# Nanobody mutations against a bacterial nucleotidyltransferase

The target is a bacterial nucleotidyltransferase, or possibly one domain of it: MALRQEILSTLKQAKNALTDRYGIQALALFGSYSREDANTDSDVDILVELKSPIGIRFIDLADELETLLHRKVDLVSRNGIKPKYFASIERDLIYV

The starting nanobody, numbered sequentially along its chain: QVKLEESGGGLVQAGGSLRLSCAASGRTSDINFMGWFRQTPGKERELVAAIFRRSYEPHYADSVKGRFTISRDNAKSTVYLQMNSLKPEDTAVYYCAAREFLSRDLYWGPGTQVTVSS

Structure prediction before any mutation:
Amino acid sequence: MALRQEILSTLKQAKNALTDRYGIQALALFGSYSREDANTDSDVDILVELKSPIGIRFIDLADELETLLHRKVDLVSRNGIKPKYFASIERDLIYV
Amino acid sequence: QVKLEESGGGLVQAGGSLRLSCAASGRTSDINFMGWFRQTPGKERELVAAIFRRSYEPHYADSVKGRFTISRDNAKSTVYLQMNSLKPEDTAVYYCAAREFLSRDLYWGPGTQVTVSS
Repeated sequence: MALRQEILSTLKQAKNALTDRYGIQALALFGSYSREDANTDSDVDILVELKSPIGIRFIDLADELETLLHRKVDLVSRNGIKPKYFASIERDLIYV
Repeated sequence: QVKLEESGGGLVQAGGSLRLSCAASGRTSDINFMGWFRQTPGKERELVAAIFRRSYEPHYADSVKGRFTISRDNAKSTVYLQMNSLKPEDTAVYYCAAREFLSRDLYWGPGTQVTVSS
């Protein structure tokens, strides 16, 4: 299935603009779409690392990603993430 | 189409705890995001905590990390905010908010006052 590559391509194409707008240091796909076991109702799990906190704009970033992907997004910030949670997703991470 | 109702606010001494609840009613199946914002007079509403549908890792403002915990009961369409180690600077009106998938608009509750006395 090419769905994972479609998502990764979309994120890669958008990364520079998102970086300029939100101060992104890293952007990655993880979870069911990264493992290729997602269905059409699955949320797209995205990890972002930010240069500094962006407050309410975090919600705007999630909304923009949902618009680009036309799929529900669960957005996770690398900054302040619990170590055990990061360890559980680390093998799934695909950075763009 | 979605109505949000907060509860659990009140007056508490510094170092104390409160638990806020926000129940969503109406057409709730498309809600992707729920969260808490707070506002003091003369300032913009600030994001306190956000939780997406699957609740993998909630997002918190730096000022509340380690003290506040957001959780979500999708079966009840309810989000909670456990506020511990409260400080006078946490005094604000706390608003529940929700957003539907692909919507730019947030639904807002009427707000609940939290007052932390020193």

Nothing here was measured; all structures and effects on binding are a model's predictions.

## F101L

Predicted affinity decreases with F101L. In the starting design, F101 of the binder's CDR3 rests against target E66, H70, R71 and K72. The leucine mutant cannot be placed reliably, suggesting that this patch needs the broad face of a ring.

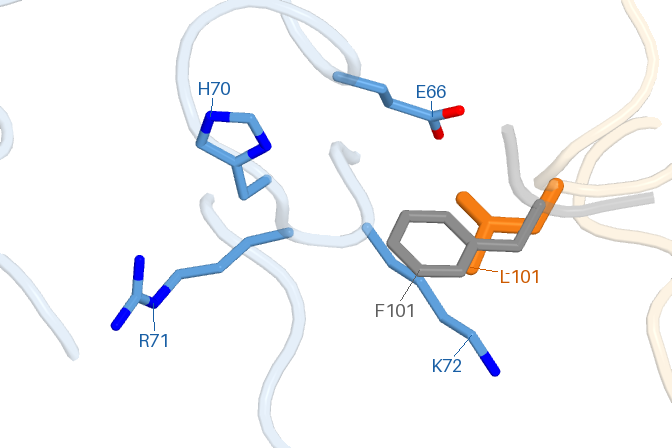
F101L beside target E66, H70, R71 and K72, with the old side chain gray, the new one orange and target residues blue. These views use one predicted model apiece and draw its polar contacts as dashes; the text goes by what most predictions agree on, which may be fewer bonds.

## F33L

Computed binding goes up sharply with F33L, which becomes the incumbent. Either side chain at this CDR1 position lies against target I59. With leucine, binder F37 also reaches I59 and binder R53 settles against target D43 and K72, while binder Y56 leaves target D45. The smaller hydrophobe may let its neighbors seat more closely.

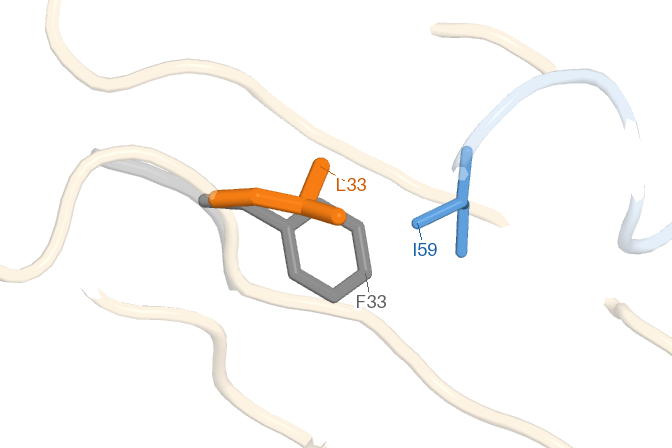
F33L beside target I59.

## R104S

R104S is expected to hurt. This CDR3 arginine pairs with target D63 in the starting design, but has no stable partner in the incumbent, and serine finds none either. Binder R53 loses its packing against target D43 and K72, so the cost may be indirect.

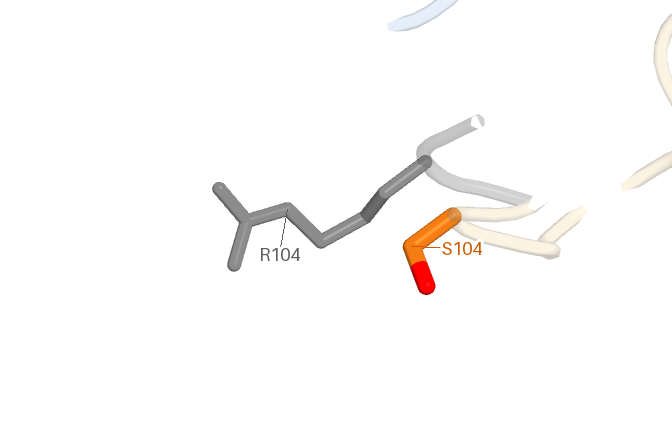
R104S, with no target residue near enough to draw.

## D30T/R53I/Y56F

The predicted effect of D30T/R53I/Y56F is negative. In the incumbent, CDR1 residue D30 forms a salt bridge with target K72; in CDR2, R53 bridges to target D41 and D43, and Y56 leans on target Y85. None of the replacements holds a steady contact. The pose shifts, making some new contacts but detaching binder N32. Lost charge pairing is a plausible cause, though no single mutation can be blamed.

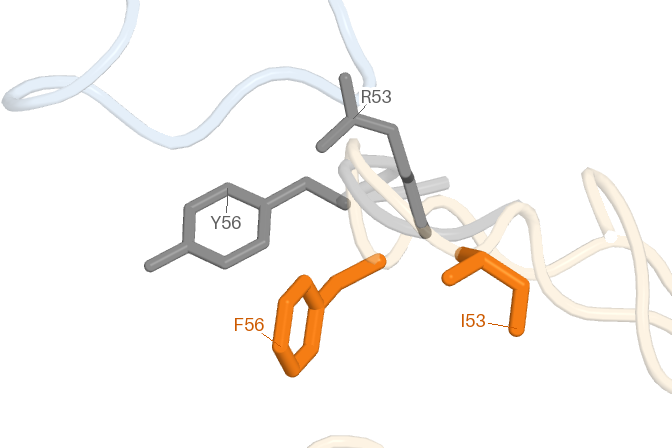
R53I and Y56F, with the old binder laid onto the new pose and no target residue near enough to draw.

## F101H

F101H brings a large predicted loss. Histidine keeps a ring at the position facing target E66, H70, R71 and K72, yet yields no trustworthy pose. Its ring is smaller and more polar, so aromaticity alone seems insufficient.

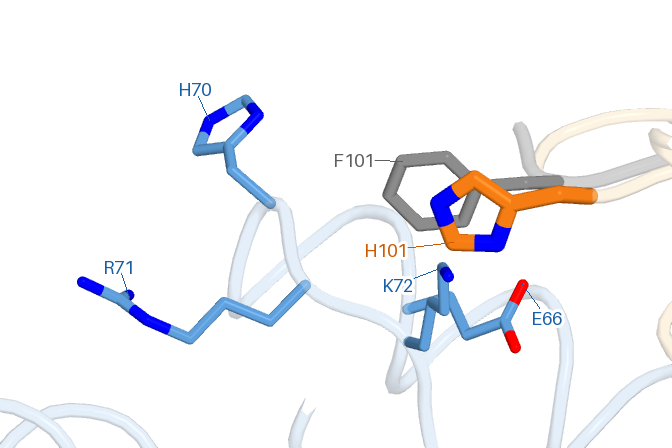
F101H beside target E66, H70, R71 and K72.

## E57T

Computed binding goes down steeply with E57T. The CDR2 glutamate lies along target V76, I81, K82 and Y85 and hydrogen-bonds to the K82 backbone. Threonine, short and branched, keeps the other partners but loses K82 entirely, probably for lack of reach. Binder R53 also loses its hydrogen bond to the target's D41 backbone.

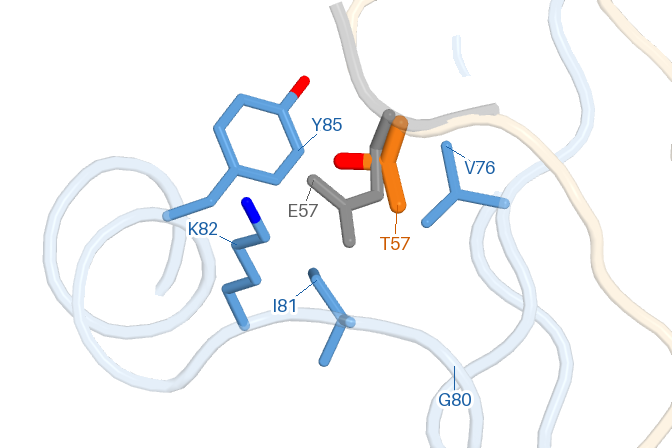
E57T among target V76, G80, I81, K82 and Y85.

## E57D

Predicted affinity decreases greatly with E57D. Aspartate preserves the charge and the hydrogen bond to the target's K82 backbone, but no longer packs against V76 or K82. Binder R53 also loosens from target D43 and K72. Since the side chain is merely one methylene shorter, length appears to matter.

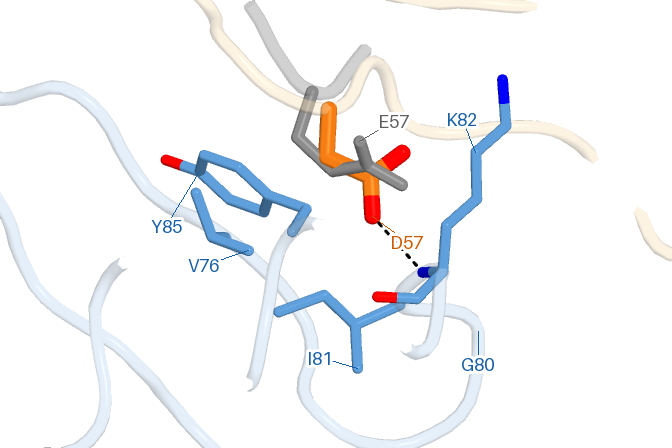
E57D among target V76, G80, I81, K82 and Y85.

## F101M

F101M is expected to hurt badly. The model cannot settle on a complex once methionine replaces the ring against target E66, H70, R71 and K72. As with leucine, hydrophobicity apparently cannot substitute for a flat, rigid surface.

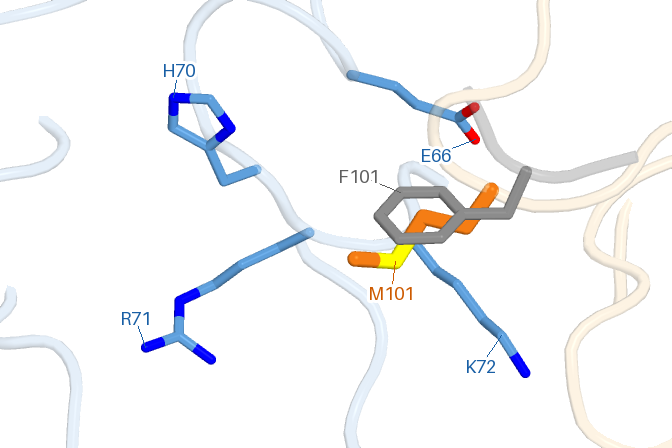
F101M beside target E66, H70, R71 and K72.

## Y56R

Y56R gives a predicted gain and joins F33L in the incumbent. Arginine packs against target Y85 as tyrosine does, while binder R54 loses its packing on target D43. These contacts do not explain the gain, although positive charge may suit the nearby acidic surface.

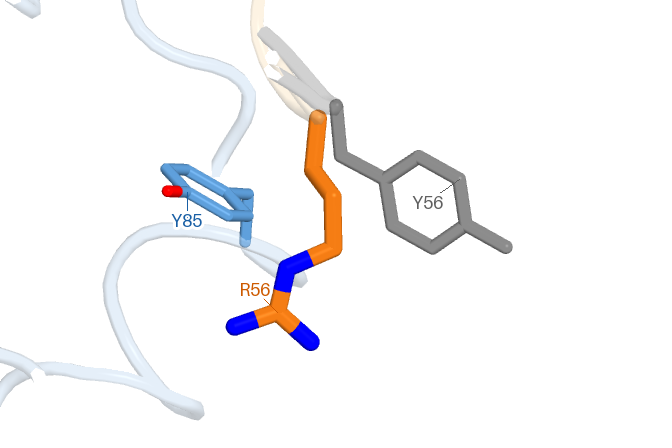
Y56R beside target Y85.

## E57H

Computed binding is essentially unchanged by E57H, and the incumbent keeps glutamate. Histidine gives up target V76 but retains I81, Y85 and both the packing and backbone hydrogen bond at K82. Negative charge therefore seems dispensable. Packing against K82 is what glutamate and histidine share and both shorter residues lack.

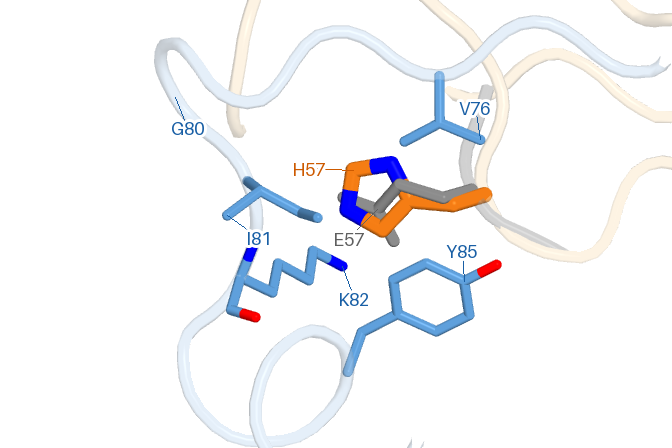
E57H among target V76, G80, I81, K82 and Y85.

## R53E/R54K/R99E

The predicted effect of R53E/R54K/R99E is strongly negative. In the incumbent, R53 forms a salt bridge with target D43, R99 in CDR3 forms one with target D63, and R54 only brushes the target. The mutant has no dependable pose. Both charge reversals would set acid against acid, a likely cause, though their effects cannot be separated.

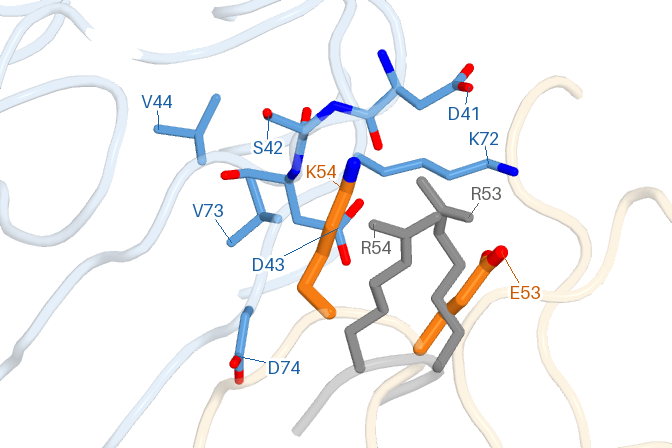
R53E and R54K laid onto the earlier design's pose, near target D41, D43, K72 and D74.

## S29R/L33P/R99L

S29R/L33P/R99L produces a large predicted loss. Beforehand, binder S29 grazes target K72, L33 meets target I59, and R99 pairs with target D63; afterwards, the binder's placement is uncertain. Each mutation could contribute: arginine brings like charge toward K72, proline may distort CDR1, and leucine cannot form a salt bridge.

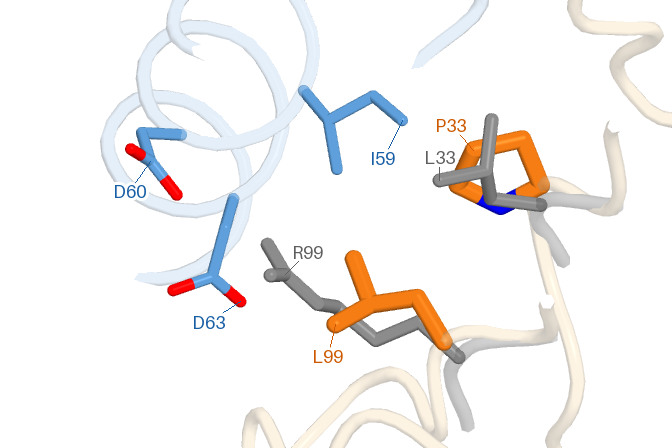
L33P and R99L laid onto the earlier design's pose, near target I59, D60 and D63.

## R53T

With R53T, predicted affinity decreases sharply. Arginine hydrogen-bonds to the target's D41 backbone, pairs with D43 and packs against D43 and K72, whereas threonine only skims D43. Binder D30 also loses its salt bridge to target K72, and binder N32 its bond to the target's V73 backbone. A long cation seems to secure this region despite the like charge of K72.

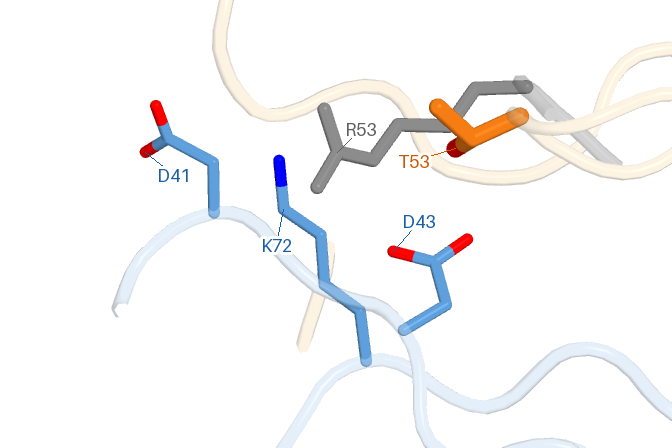
R53T beside target D41, D43 and K72.

## S55L/R56H/F101Y

S55L/R56H/F101Y sends computed binding far down. In the incumbent, S55 of CDR2 lightly touches target D74, R56 rests on target Y85, and F101 covers target E66, H70, R71 and K72. No convincing pose emerges for the mutant. The added hydroxyl is suspect given the sensitivity of binder position 101, but bulk at 55 or lost charge at 56 could also be responsible.

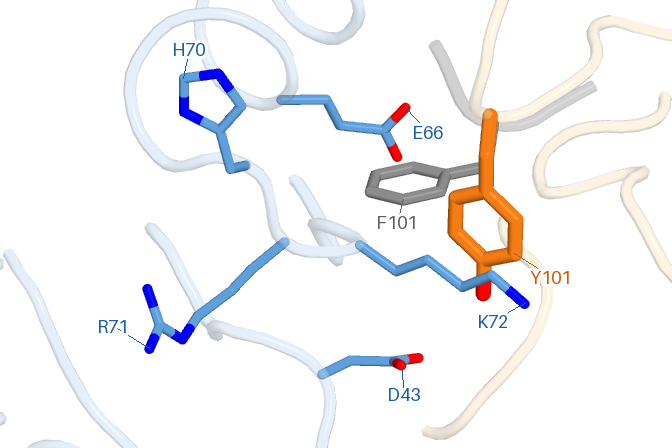
F101Y laid onto the earlier design's pose, near target D43, E66, H70, R71 and K72.

## N32L

N32L is expected to hurt considerably. The CDR1 asparagine hydrogen-bonds to target E66 and the V73 backbone while packing against K72. Leucine, similar in shape, packs against E66 and K72 but makes neither bond, presumably leaving those polar groups unsatisfied.

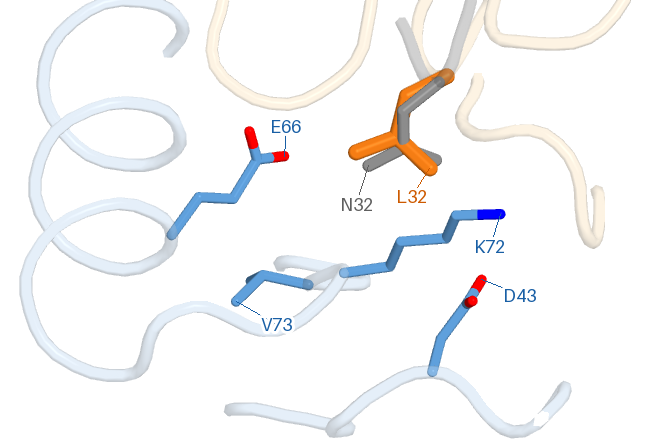
N32L among target D43, E66, K72 and V73.

## R54K

The predicted effect of R54K is about neutral, so arginine stays. Where arginine only grazes target D41, D43 and D74, lysine gains a salt bridge and a backbone hydrogen bond with D41. Such contacts may be worth little if they compete with water. The result also points to the charge reversals as the trouble in R53E/R54K/R99E.

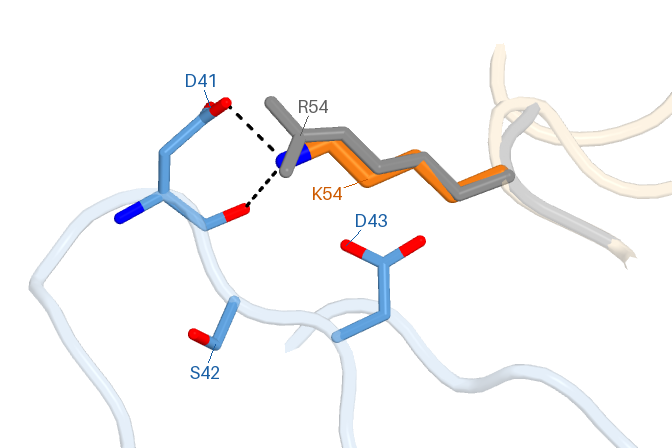
R54K beside target D41, S42 and D43.

## N32Q/S55G/S103R

Predicted affinity increases with N32Q/S55G/S103R, the new incumbent. Glutamine keeps the contacts with target K72 and the V73 backbone, and hydrogen-bonds to D43 instead of E66. Binder G55 and CDR3 residue R103 only brush target D74 and D63, respectively, as the serines do. Binder R56 gains a salt bridge with target D45, while binder R53 stops packing on K72. The new polar contacts may account for the gain, but no mutation can be credited alone.

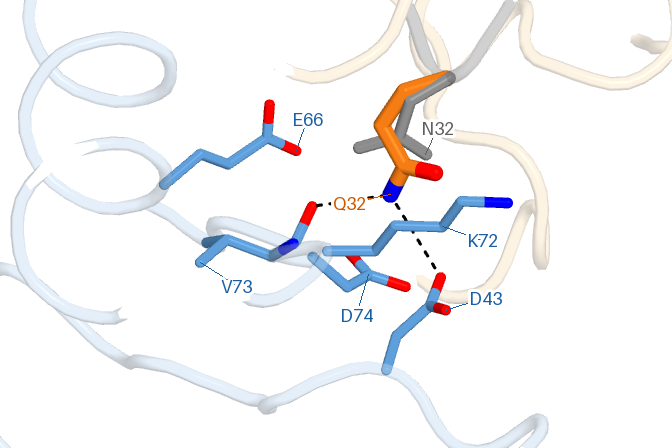
N32Q among target D43, E66, K72, V73 and D74.

## What the target wants from a binder

The best design carries N32Q/F33L/S55G/Y56R/S103R, with a confidently modelled interface and a large predicted gain over the start: QVKLEESGGGLVQAGGSLRLSCAASGRTSDIQLMGWFRQTPGKERELVAAIFRRGREPHYADSVKGRFTISRDNAKSTVYLQMNSLKPEDTAVYYCAAREFLRRDLYWGPGTQVTVSS

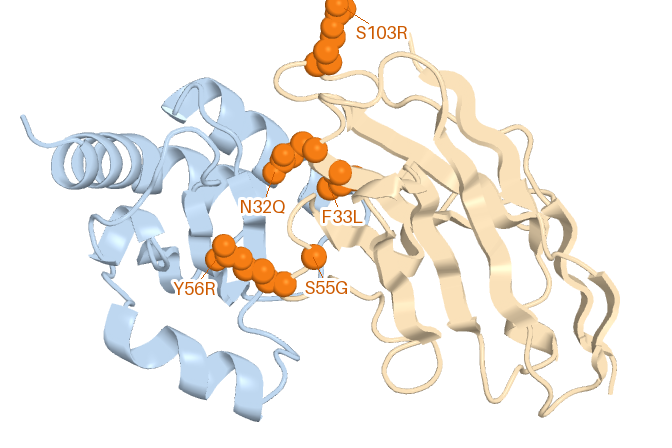
The whole final complex, with the target pale blue, the binder pale orange and side chains that differ from the start as orange spheres.

The predictions favor hydrophobic cover for the target's helix around I56 and I59, with leucine preferred to phenylalanine at binder position 33. Framework residues F37 and L47 contribute here, and binder F52 and H59 meet target F58, though none of these four is varied. Against target E66, H70, R71 and K72, the preference is for phenylalanine at binder position 101.

The target's acidic residues appear to want long cations, above all binder R53 against D41 and D43. Binder R56 pairs with target D45, and R99 with target D63 and E66, though R99 is never mutated alone. Arginine and lysine serve equally at 54, and R104 is worth keeping despite lacking a steady partner.

Binder position 32 favors an amide that can bond to the target's V73 backbone. Position 57 favors glutamate or histidine, able both to pack against target K82 and to bond to its backbone.

The predictions argue against replacing binder F101, shortening 53 or 57, putting a hydrophobe at 32, and presenting acidic side chains to the target's aspartates.